The target is an AraC family ligand binding domain-containing protein.

Target sequence: MEHRALGWEQIGDCGSMRVVGLRLTAGQRVPEHRNAVPVAMIVTEGLLHYGEGSHEGLASPGELVLINPGERHTYWAEEETAAYLIFAGLPGVRSRPWTLRRR

Starting antibody Fv, VH and VL: VH: QVQLQQSGPRLVRPSQTLSLTCAISGDSVSSDGLARSWIRQSPSRGLEWLGRTFYVKEWLNDYAVSVKSRITVNPDTSRNQFTLQLNSVTPEDTALYYCARTGDPLIPNYFAYWGQGTLVTVSS VL: QSALTQPASVSGSPGQSITISCTGTSSGSIFLVFVSWYQQHPDKAPKVLLYDVSKRASGVSSRFSGSKSGNTASLTISGLQAEDQADYHCSSMDNGDTWVFGGGTKLTVL

Computed backbone of the complex, before any changes:
């Protein structure tokens, strides 16, 4: 009889990339947080409000929001809004011996 | 094989600082995106996450609101450890303290590895 | 003010299946998304069983399974064994960068 949790559905995970379907109803907010990996948000429905500190923006269907690793961010909706969230593994060479891969 | 080994005093007086150390083997404290956390357990509060540190181009910290004004979690890369400092303790800080690490940077909200636990009593 | 509610205790007989619930109680709570489950035997640290609602951690028996429906996550233990007698904790993210645990459920194997 109380609130509903937001829509958060893991769509796929290939080890180095994870894709989540997000759905927000009016008034729902994902509070300020940060991730250790970069995240891309691709809006598919509605209007996504997003922010970091005092910076705010809007993303319409088809638009993309990119979030750097460690960057605090928040997002919310004032109407039914849906997006894909794509979490990508950190790129880079680790500090140990490595072998060049060839096809 | 990743292992977390805790150390630190088990008795602390009220108003003093609780300090615990978590030594890491089989892994580096600076591994990108792997968060190192402190979690405590008491009969009245159950398991309670306190805070974390992790490295992504720089060291970052996040702390639970309930302890944010009193807590510090620091890495020590030279000794491959991380520490908890909790200032101004009261008897309500009496708990079994654990250090922990996440399993995966892409899924940062589960604790795959745990230290053995340190029961800390705060009393005069 | 735990955001997650578990039953205080459950019981079952060897060979049965049991289910432990974990219900989000915070109005506006947005994360029954990253639900993880931990088994804790007396005087031992918690051991992760499941993460991301239903994914089994390495080395965890397939007798442990997880699901979510609405605002409730569930841990199911099939083929109950005496060694399953322990406390079970659910956990999820609350308000971004904070994690919360349920109050725990004591499982007794009769």

All structures, and all judgments of whether a swap strengthens, weakens or preserves binding, are computed rather than measured.

With the starting antibody as parent, swapping VH valine 56 to isoleucine and VL glycine 28 to threonine (numbered sequentially along each chain) keeps predicted affinity at baseline. The larger Ile56 lies against the same target residues, Ala36 and Pro69, while VL position 28 makes no lasting contact in either form. The parent stays.

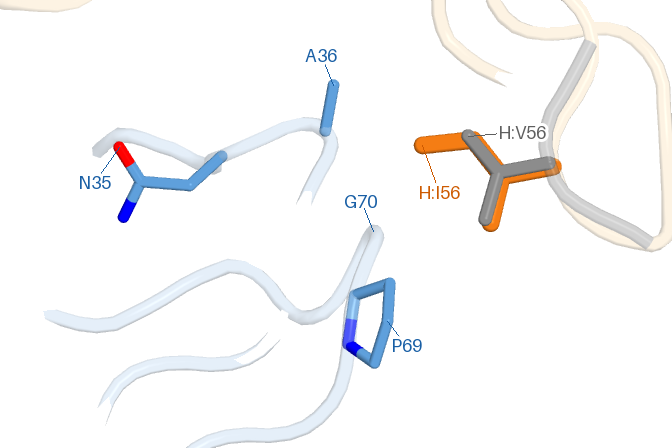
VH valine 56 to isoleucine near target Ala36 and Pro69, with the old side chain gray, the new orange and the target blue. The close-ups each come from a single predicted structure, whose polar contacts are dashed; some don't hold up in repeat predictions, and the text doesn't count them.

The modeled complex suggests that VH leucine 60 to tyrosine with VH leucine 106 to valine does not change binding. Tyr60 still covers target Arg34 and Gly70. In CDR-H3, Leu106 meets target Ser16, Val37, Phe87 and Ala88; the shorter valine, in a shifted pose, meets Ser16 and Gly89. Neither swap is kept.

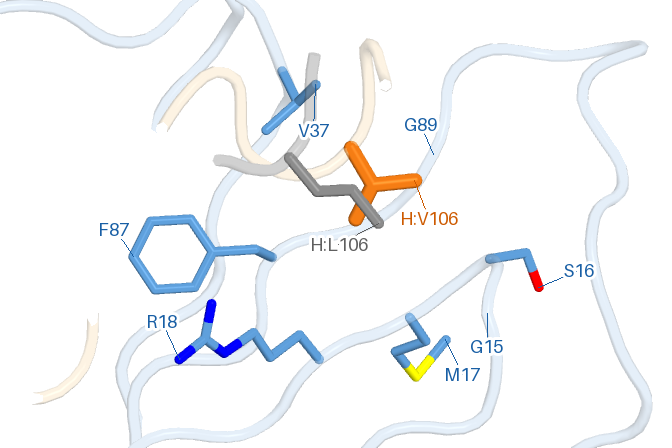
VH leucine 106 to valine near target Ser16, Phe87 and Gly89.

For VH phenylalanine 54 to glutamate with VH leucine 60 to serine, the prediction is greatly reduced binding. In the parent, these CDR-H2 residues cover target Arg34, Ala36 and Gly70. The design has no reliable pose, so one can only infer that nonpolar coverage matters more here than offering the arginine an opposite charge.

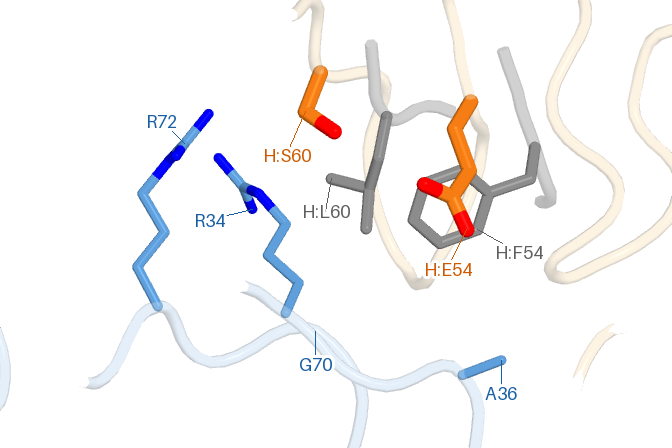
VH phenylalanine 54 to glutamate and leucine 60 to serine near target Arg34, Ala36 and Gly70.

VH phenylalanine 54 to serine with VH proline 105 to asparagine: computed binding deteriorates. Ser54 gives up the ring's contacts with target Arg34 and Ala36, and Asn105 loses proline's glancing touch on Ala36 and Val37. The pose moves, and VH Leu106 loses its backbone hydrogen bond to target Arg18. Lost packing or a looser loop could be responsible.

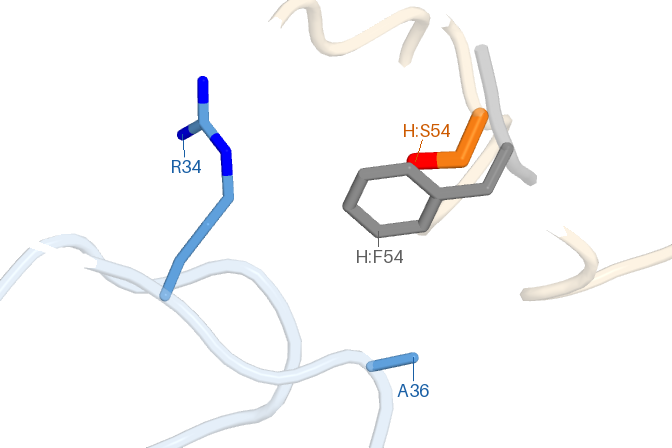
VH phenylalanine 54 to serine near target Arg34 and Ala36.

With VH asparagine 61 to leucine and VL lysine 55 to valine, the modeled interaction is undisturbed. Position 61 bonds to target Arg34 through its backbone, which leucine can do equally well. Val55 trades a salt bridge with target Asp13 for packing against Gln10. The parent is retained.

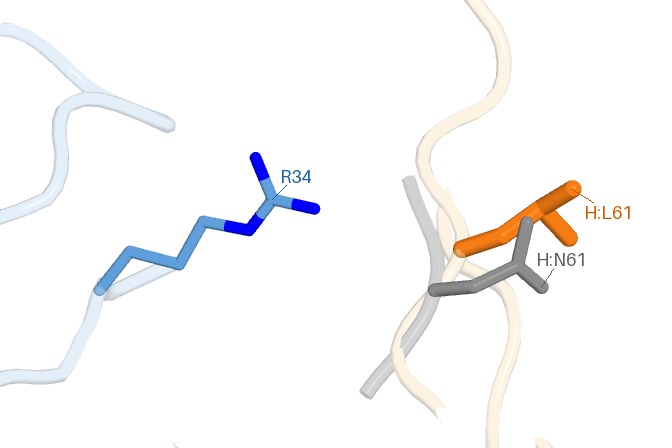
VH asparagine 61 to leucine beside target Arg34.

Against the parent, VH leucine 60 to tryptophan, VH leucine 106 to proline, VL serine 29 to leucine and VL aspartate 94 to tyrosine leave predicted affinity level. Trp60 keeps target Arg34 and Gly70, Pro106 spreads along Gly15 to Met17 and Phe87 to Gly89, and Leu29 reaches Pro31; Tyr94 finds no steady partner. The shifted pose sheds other contacts, perhaps offsetting these gains, and nothing is carried forward.

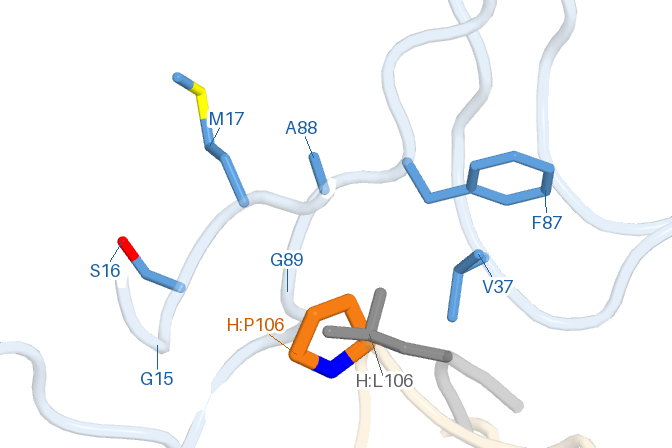
VH leucine 106 to proline near target Ser16, Met17 and Phe87.

Modeling suggests that VH leucine 106 to phenylalanine with VL aspartate 52 to lysine loosens binding. The parent's Asp52 forms a salt bridge with target Arg18, which lysine would be expected to repel. The ring at 106 may also fit poorly, but the pose is too uncertain to tell.

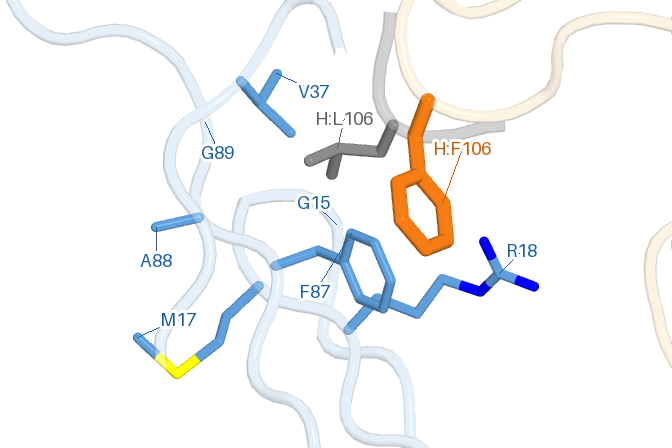
VH leucine 106 to phenylalanine, laid onto the parent's pose, near target Arg18, Val37 and Phe87.

A design combining VH phenylalanine 54 to leucine, VH isoleucine 107 to leucine, VL serine 26 to arginine and VL aspartate 52 to lysine is predicted to bind less well. Lys52 sits near target Arg18, replacing attraction with likely repulsion. In the altered pose, Leu54 loses target Arg34 and Ala36, Leu107 moves from Arg18 to His33, and Arg26 stays unengaged. Both designs with Lys52 fare worse, though neither isolates it.

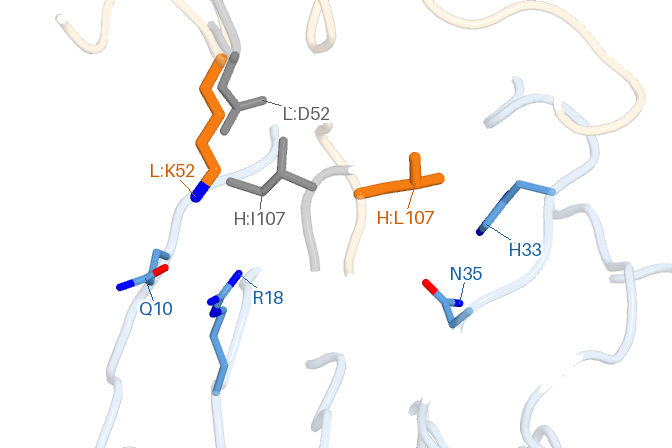
VH isoleucine 107 to leucine and VL aspartate 52 to lysine near target Arg18 and His33, with the parent laid onto the new pose.

VL serine 26 to tyrosine with VL glycine 96 to phenylalanine: predicted binding improves, and this design becomes the parent. Gly96 in CDR-L3 only grazes the target, whereas Phe96, with a shift in pose, lies against target Trp8, His33, Asn35 and Phe87. A ring plausibly suits this largely aromatic patch. Tyr26 also gains a contact, with target His3, so the credit may be shared.

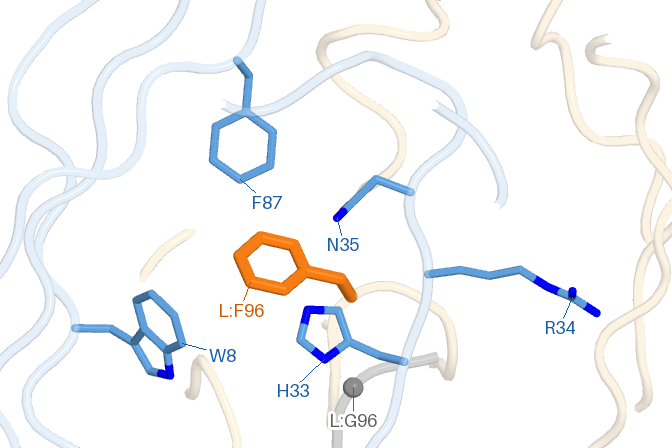
VL glycine 96 to phenylalanine near target Trp8, His33 and Phe87, with the old binder laid onto the new pose.

With VH isoleucine 107 to leucine and VL phenylalanine 96 to lysine, the computed interaction is severely undermined. Lys96 abandons the aromatic patch and merely brushes target Glu32. Leu107 moves from target Arg18 to Trp8 and Phe87 as the pose changes, but apparently cannot stand in for the ring.

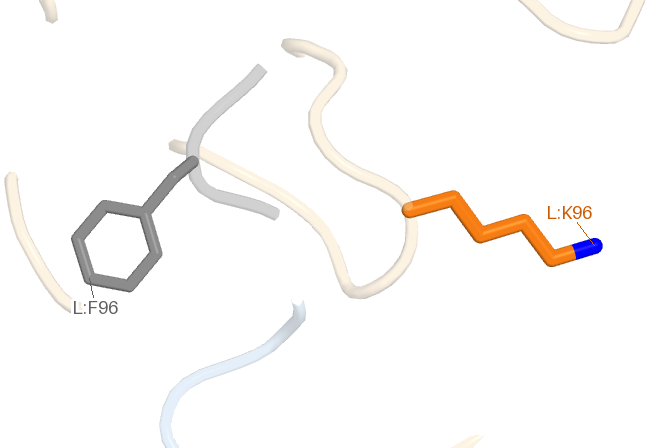
VL phenylalanine 96 to lysine, with the parent laid onto the new pose.

Relative to the parent, VH valine 56 to isoleucine with VH leucine 106 to tryptophan lowers predicted affinity. Trp106 keeps target Ser16 but exchanges Met17, Arg18, Phe87 and Ala88 for Gly89 and Ser95, suggesting that the indole is too bulky for leucine's place. Ile56 trades target Ala36 for Leu90.

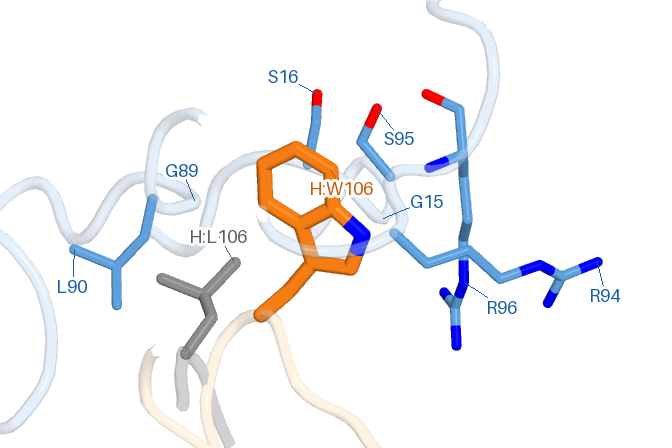
VH leucine 106 to tryptophan near target Ser16, Gly89 and Ser95.

The model indicates that VH leucine 106 to valine with VL valine 33 to isoleucine tightens binding, and both swaps are carried forward. Val106 confines itself to target Arg18 and Phe87, while Ile33 keeps Trp8 and Glu9 but releases Gln10. VH Asp104 now forms a salt bridge with target Arg18, and VH Ile107 reaches Phe87. A smaller residue may let its neighbors settle in, although the earlier design with Val106 shows no gain, so context seems to matter.

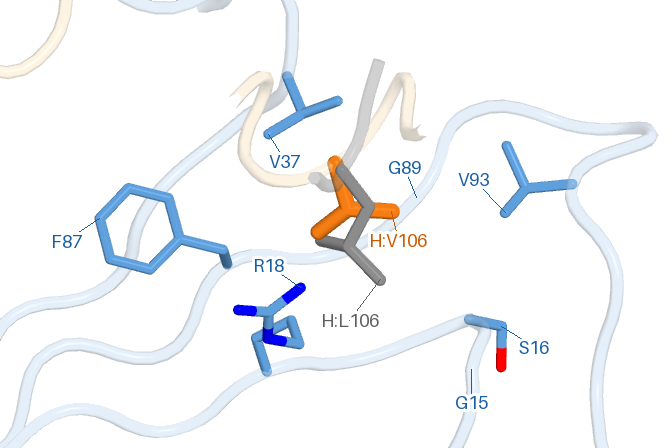
VH leucine 106 to valine near target Arg18 and Phe87.

For VH proline 105 to glutamate with VL isoleucine 30 to leucine, the prediction is unchanged binding. Glu105 exchanges packing against target Val93 for a salt bridge with Arg96, but the bridge from VH Asp104 to target Arg18 disappears, and Leu30 lets go of Trp8. Gains and losses appear to cancel, and the parent stays.

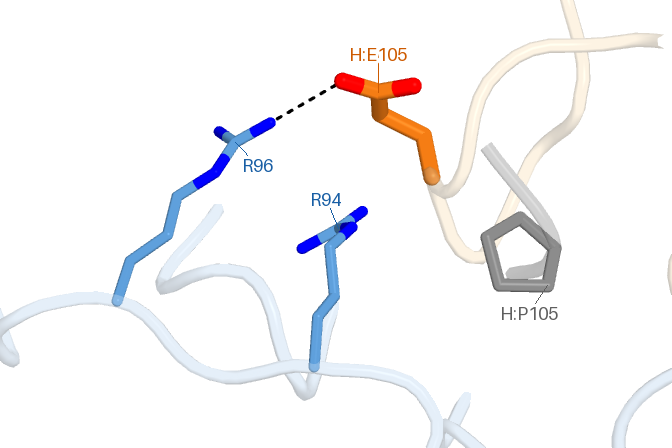
VH proline 105 to glutamate near target Arg94 and Arg96, with the parent laid onto the new pose.

VH phenylalanine 54 to tryptophan, VH valine 106 to leucine, VL glycine 28 to alanine and VL isoleucine 33 to valine: computed binding deteriorates sharply. Leu106 contacts target Ser16, Val37 and Ala88 instead of Arg18 and Phe87. Trp54 adds target Asn35, Val33 regains Gln10, and Ala28 remains unengaged. VH Asp62 also loses its salt bridge with target Arg72, so the cost may be spread across sites.

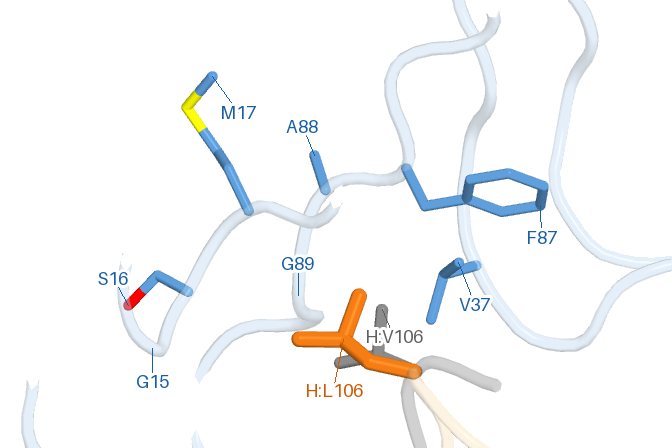
VH valine 106 to leucine near target Ser16, Val37 and Ala88.

With VH alanine 35 to valine, VH leucine 60 to tyrosine, VH threonine 102 to alanine and VL isoleucine 30 to leucine, the predicted interaction is reinforced, giving a new parent. Tyr60 covers target Arg34 and Gly70 as leucine does. Val35 just reaches target Ala36, Leu30 eases away from Trp8, and position 102 still has no steady partner. VH Val56 gains target Leu90, but the contacts do not clearly explain the improvement.

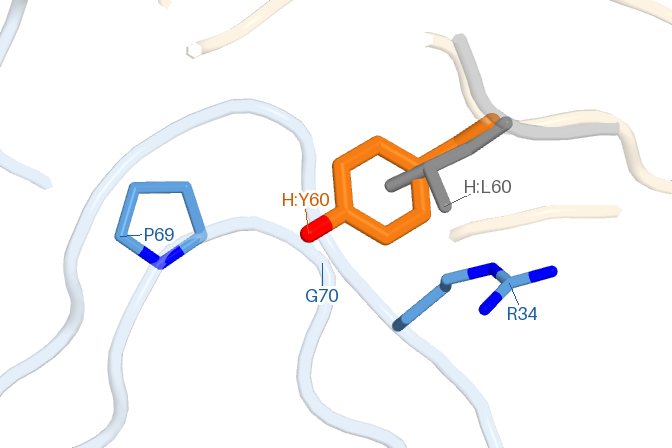
VH leucine 60 to tyrosine near target Arg34, Pro69 and Gly70.

Against this parent, VH tyrosine 60 to tryptophan, VH proline 105 to glutamate, VH valine 106 to leucine and VL asparagine 95 to aspartate greatly lower predicted affinity. Asn95 hydrogen bonds to the backbone of target Pro31 and Glu32; aspartate loses these bonds, probably because its side chain cannot donate them. Glu105 leaves target Val93, and Trp60 keeps tyrosine's partners. Leu106 touches more of the target than valine, so wider contact is no guarantee of benefit.

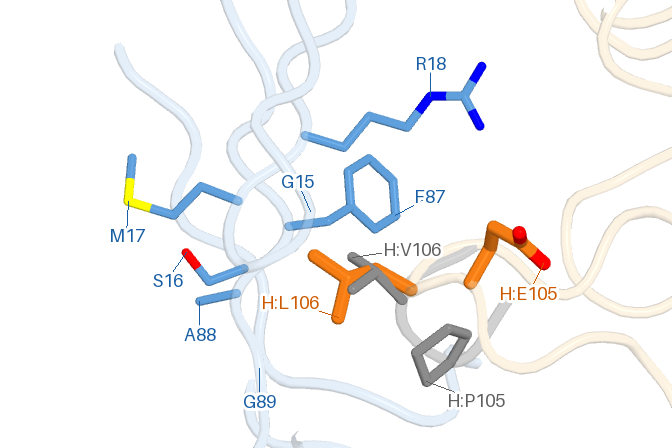
VH valine 106 to leucine and proline 105 to glutamate, with target Ser16, Arg18 and Phe87.

The modeled complex suggests that VH aspartate 32 to serine, VH tyrosine 60 to tryptophan, VH valine 106 to leucine and VL isoleucine 33 to valine loosen binding greatly. Ser32 nearly loses target Leu90, Val33 loses Glu9, and Trp60 retains Arg34 and Gly70. Leu106 spreads toward target Ser16 and Gly89 and leaves Arg18, while VH Ile107 loses Phe87. Every return to Leu106 accompanies a large predicted loss, though always alongside other swaps.

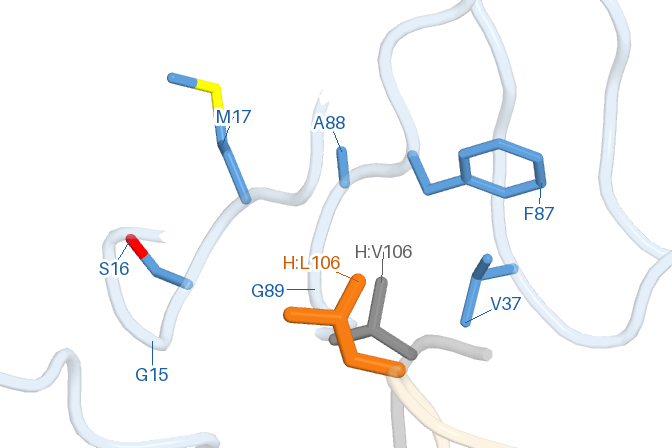
VH valine 106 to leucine near target Ser16, Phe87 and Gly89.

A design with VH proline 105 to glutamate, VH asparagine 109 to serine, VL tyrosine 26 to serine and VL glycine 28 to aspartate is predicted to bind about as well as the parent, which is retained. Glu105 gives up target Val93, Ser109 loses a faint touch on Arg18, and Asp28 only skims Ala5, Leu6 and Trp8. Tyr26 has already lost its contact in the parent. These positions appear peripheral.

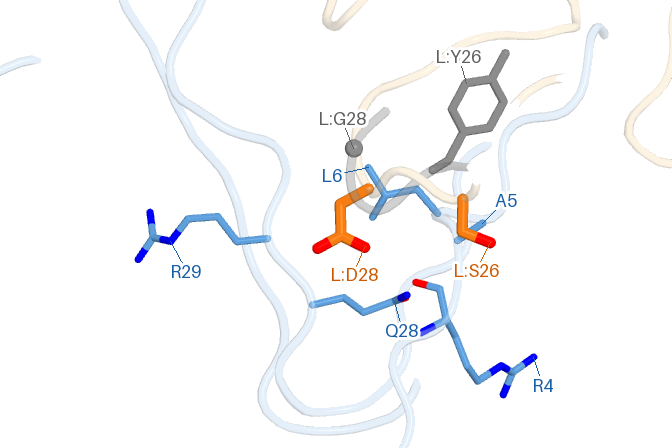
VL glycine 28 to aspartate and tyrosine 26 to serine near target Ala5, Leu6 and Arg29.

The best design overall carries VH Val35, Tyr60, Ala102 and Val106 with VL Tyr26, Leu30, Ile33 and Phe96, and is predicted to bind far better than the starting antibody.

Final sequence: VH: QVQLQQSGPRLVRPSQTLSLTCAISGDSVSSDGLVRSWIRQSPSRGLEWLGRTFYVKEWYNDYAVSVKSRITVNPDTSRNQFTLQLNSVTPEDTALYYCARAGDPVIPNYFAYWGQGTLVTVSS VL: QSALTQPASVSGSPGQSITISCTGTYSGSLFLIFVSWYQQHPDKAPKVLLYDVSKRASGVSSRFSGSKSGNTASLTISGLQAEDQADYHCSSMDNFDTWVFGGGTKLTVL

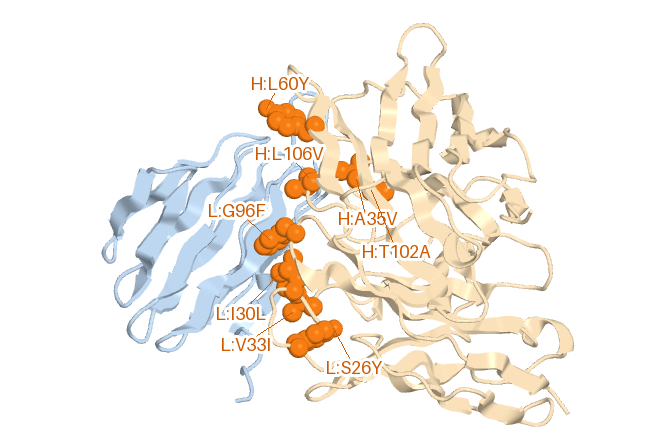
The final complex, with the target pale blue, the binder pale orange and side chains that differ from the start as orange spheres.

For this target, the predictions favor an aromatic ring at VL 96, facing target Trp8, His33 and Phe87, beside a hydrogen bond donor such as VL Asn95. They favor compact, branched side chains at VH 106 and 107 against target Arg18 and Phe87, and VL Ile33 against Trp8 and Glu9. Acidic residues answer the target's arginines: VH Asp104 and VL Asp52 pair with Arg18, and VH Asp62 with Arg34 and Arg72. VH Phe54 and Tyr60 supply broad packing surfaces over target Ala36, Arg34 and Gly70.

The predictions disfavor lysine at VL 52 or 96, replacing VH Phe54, large aromatics at VH 106, and a return to leucine there once VL Phe96 is present. Because the swaps come in groups, each preference is an inference from combinations.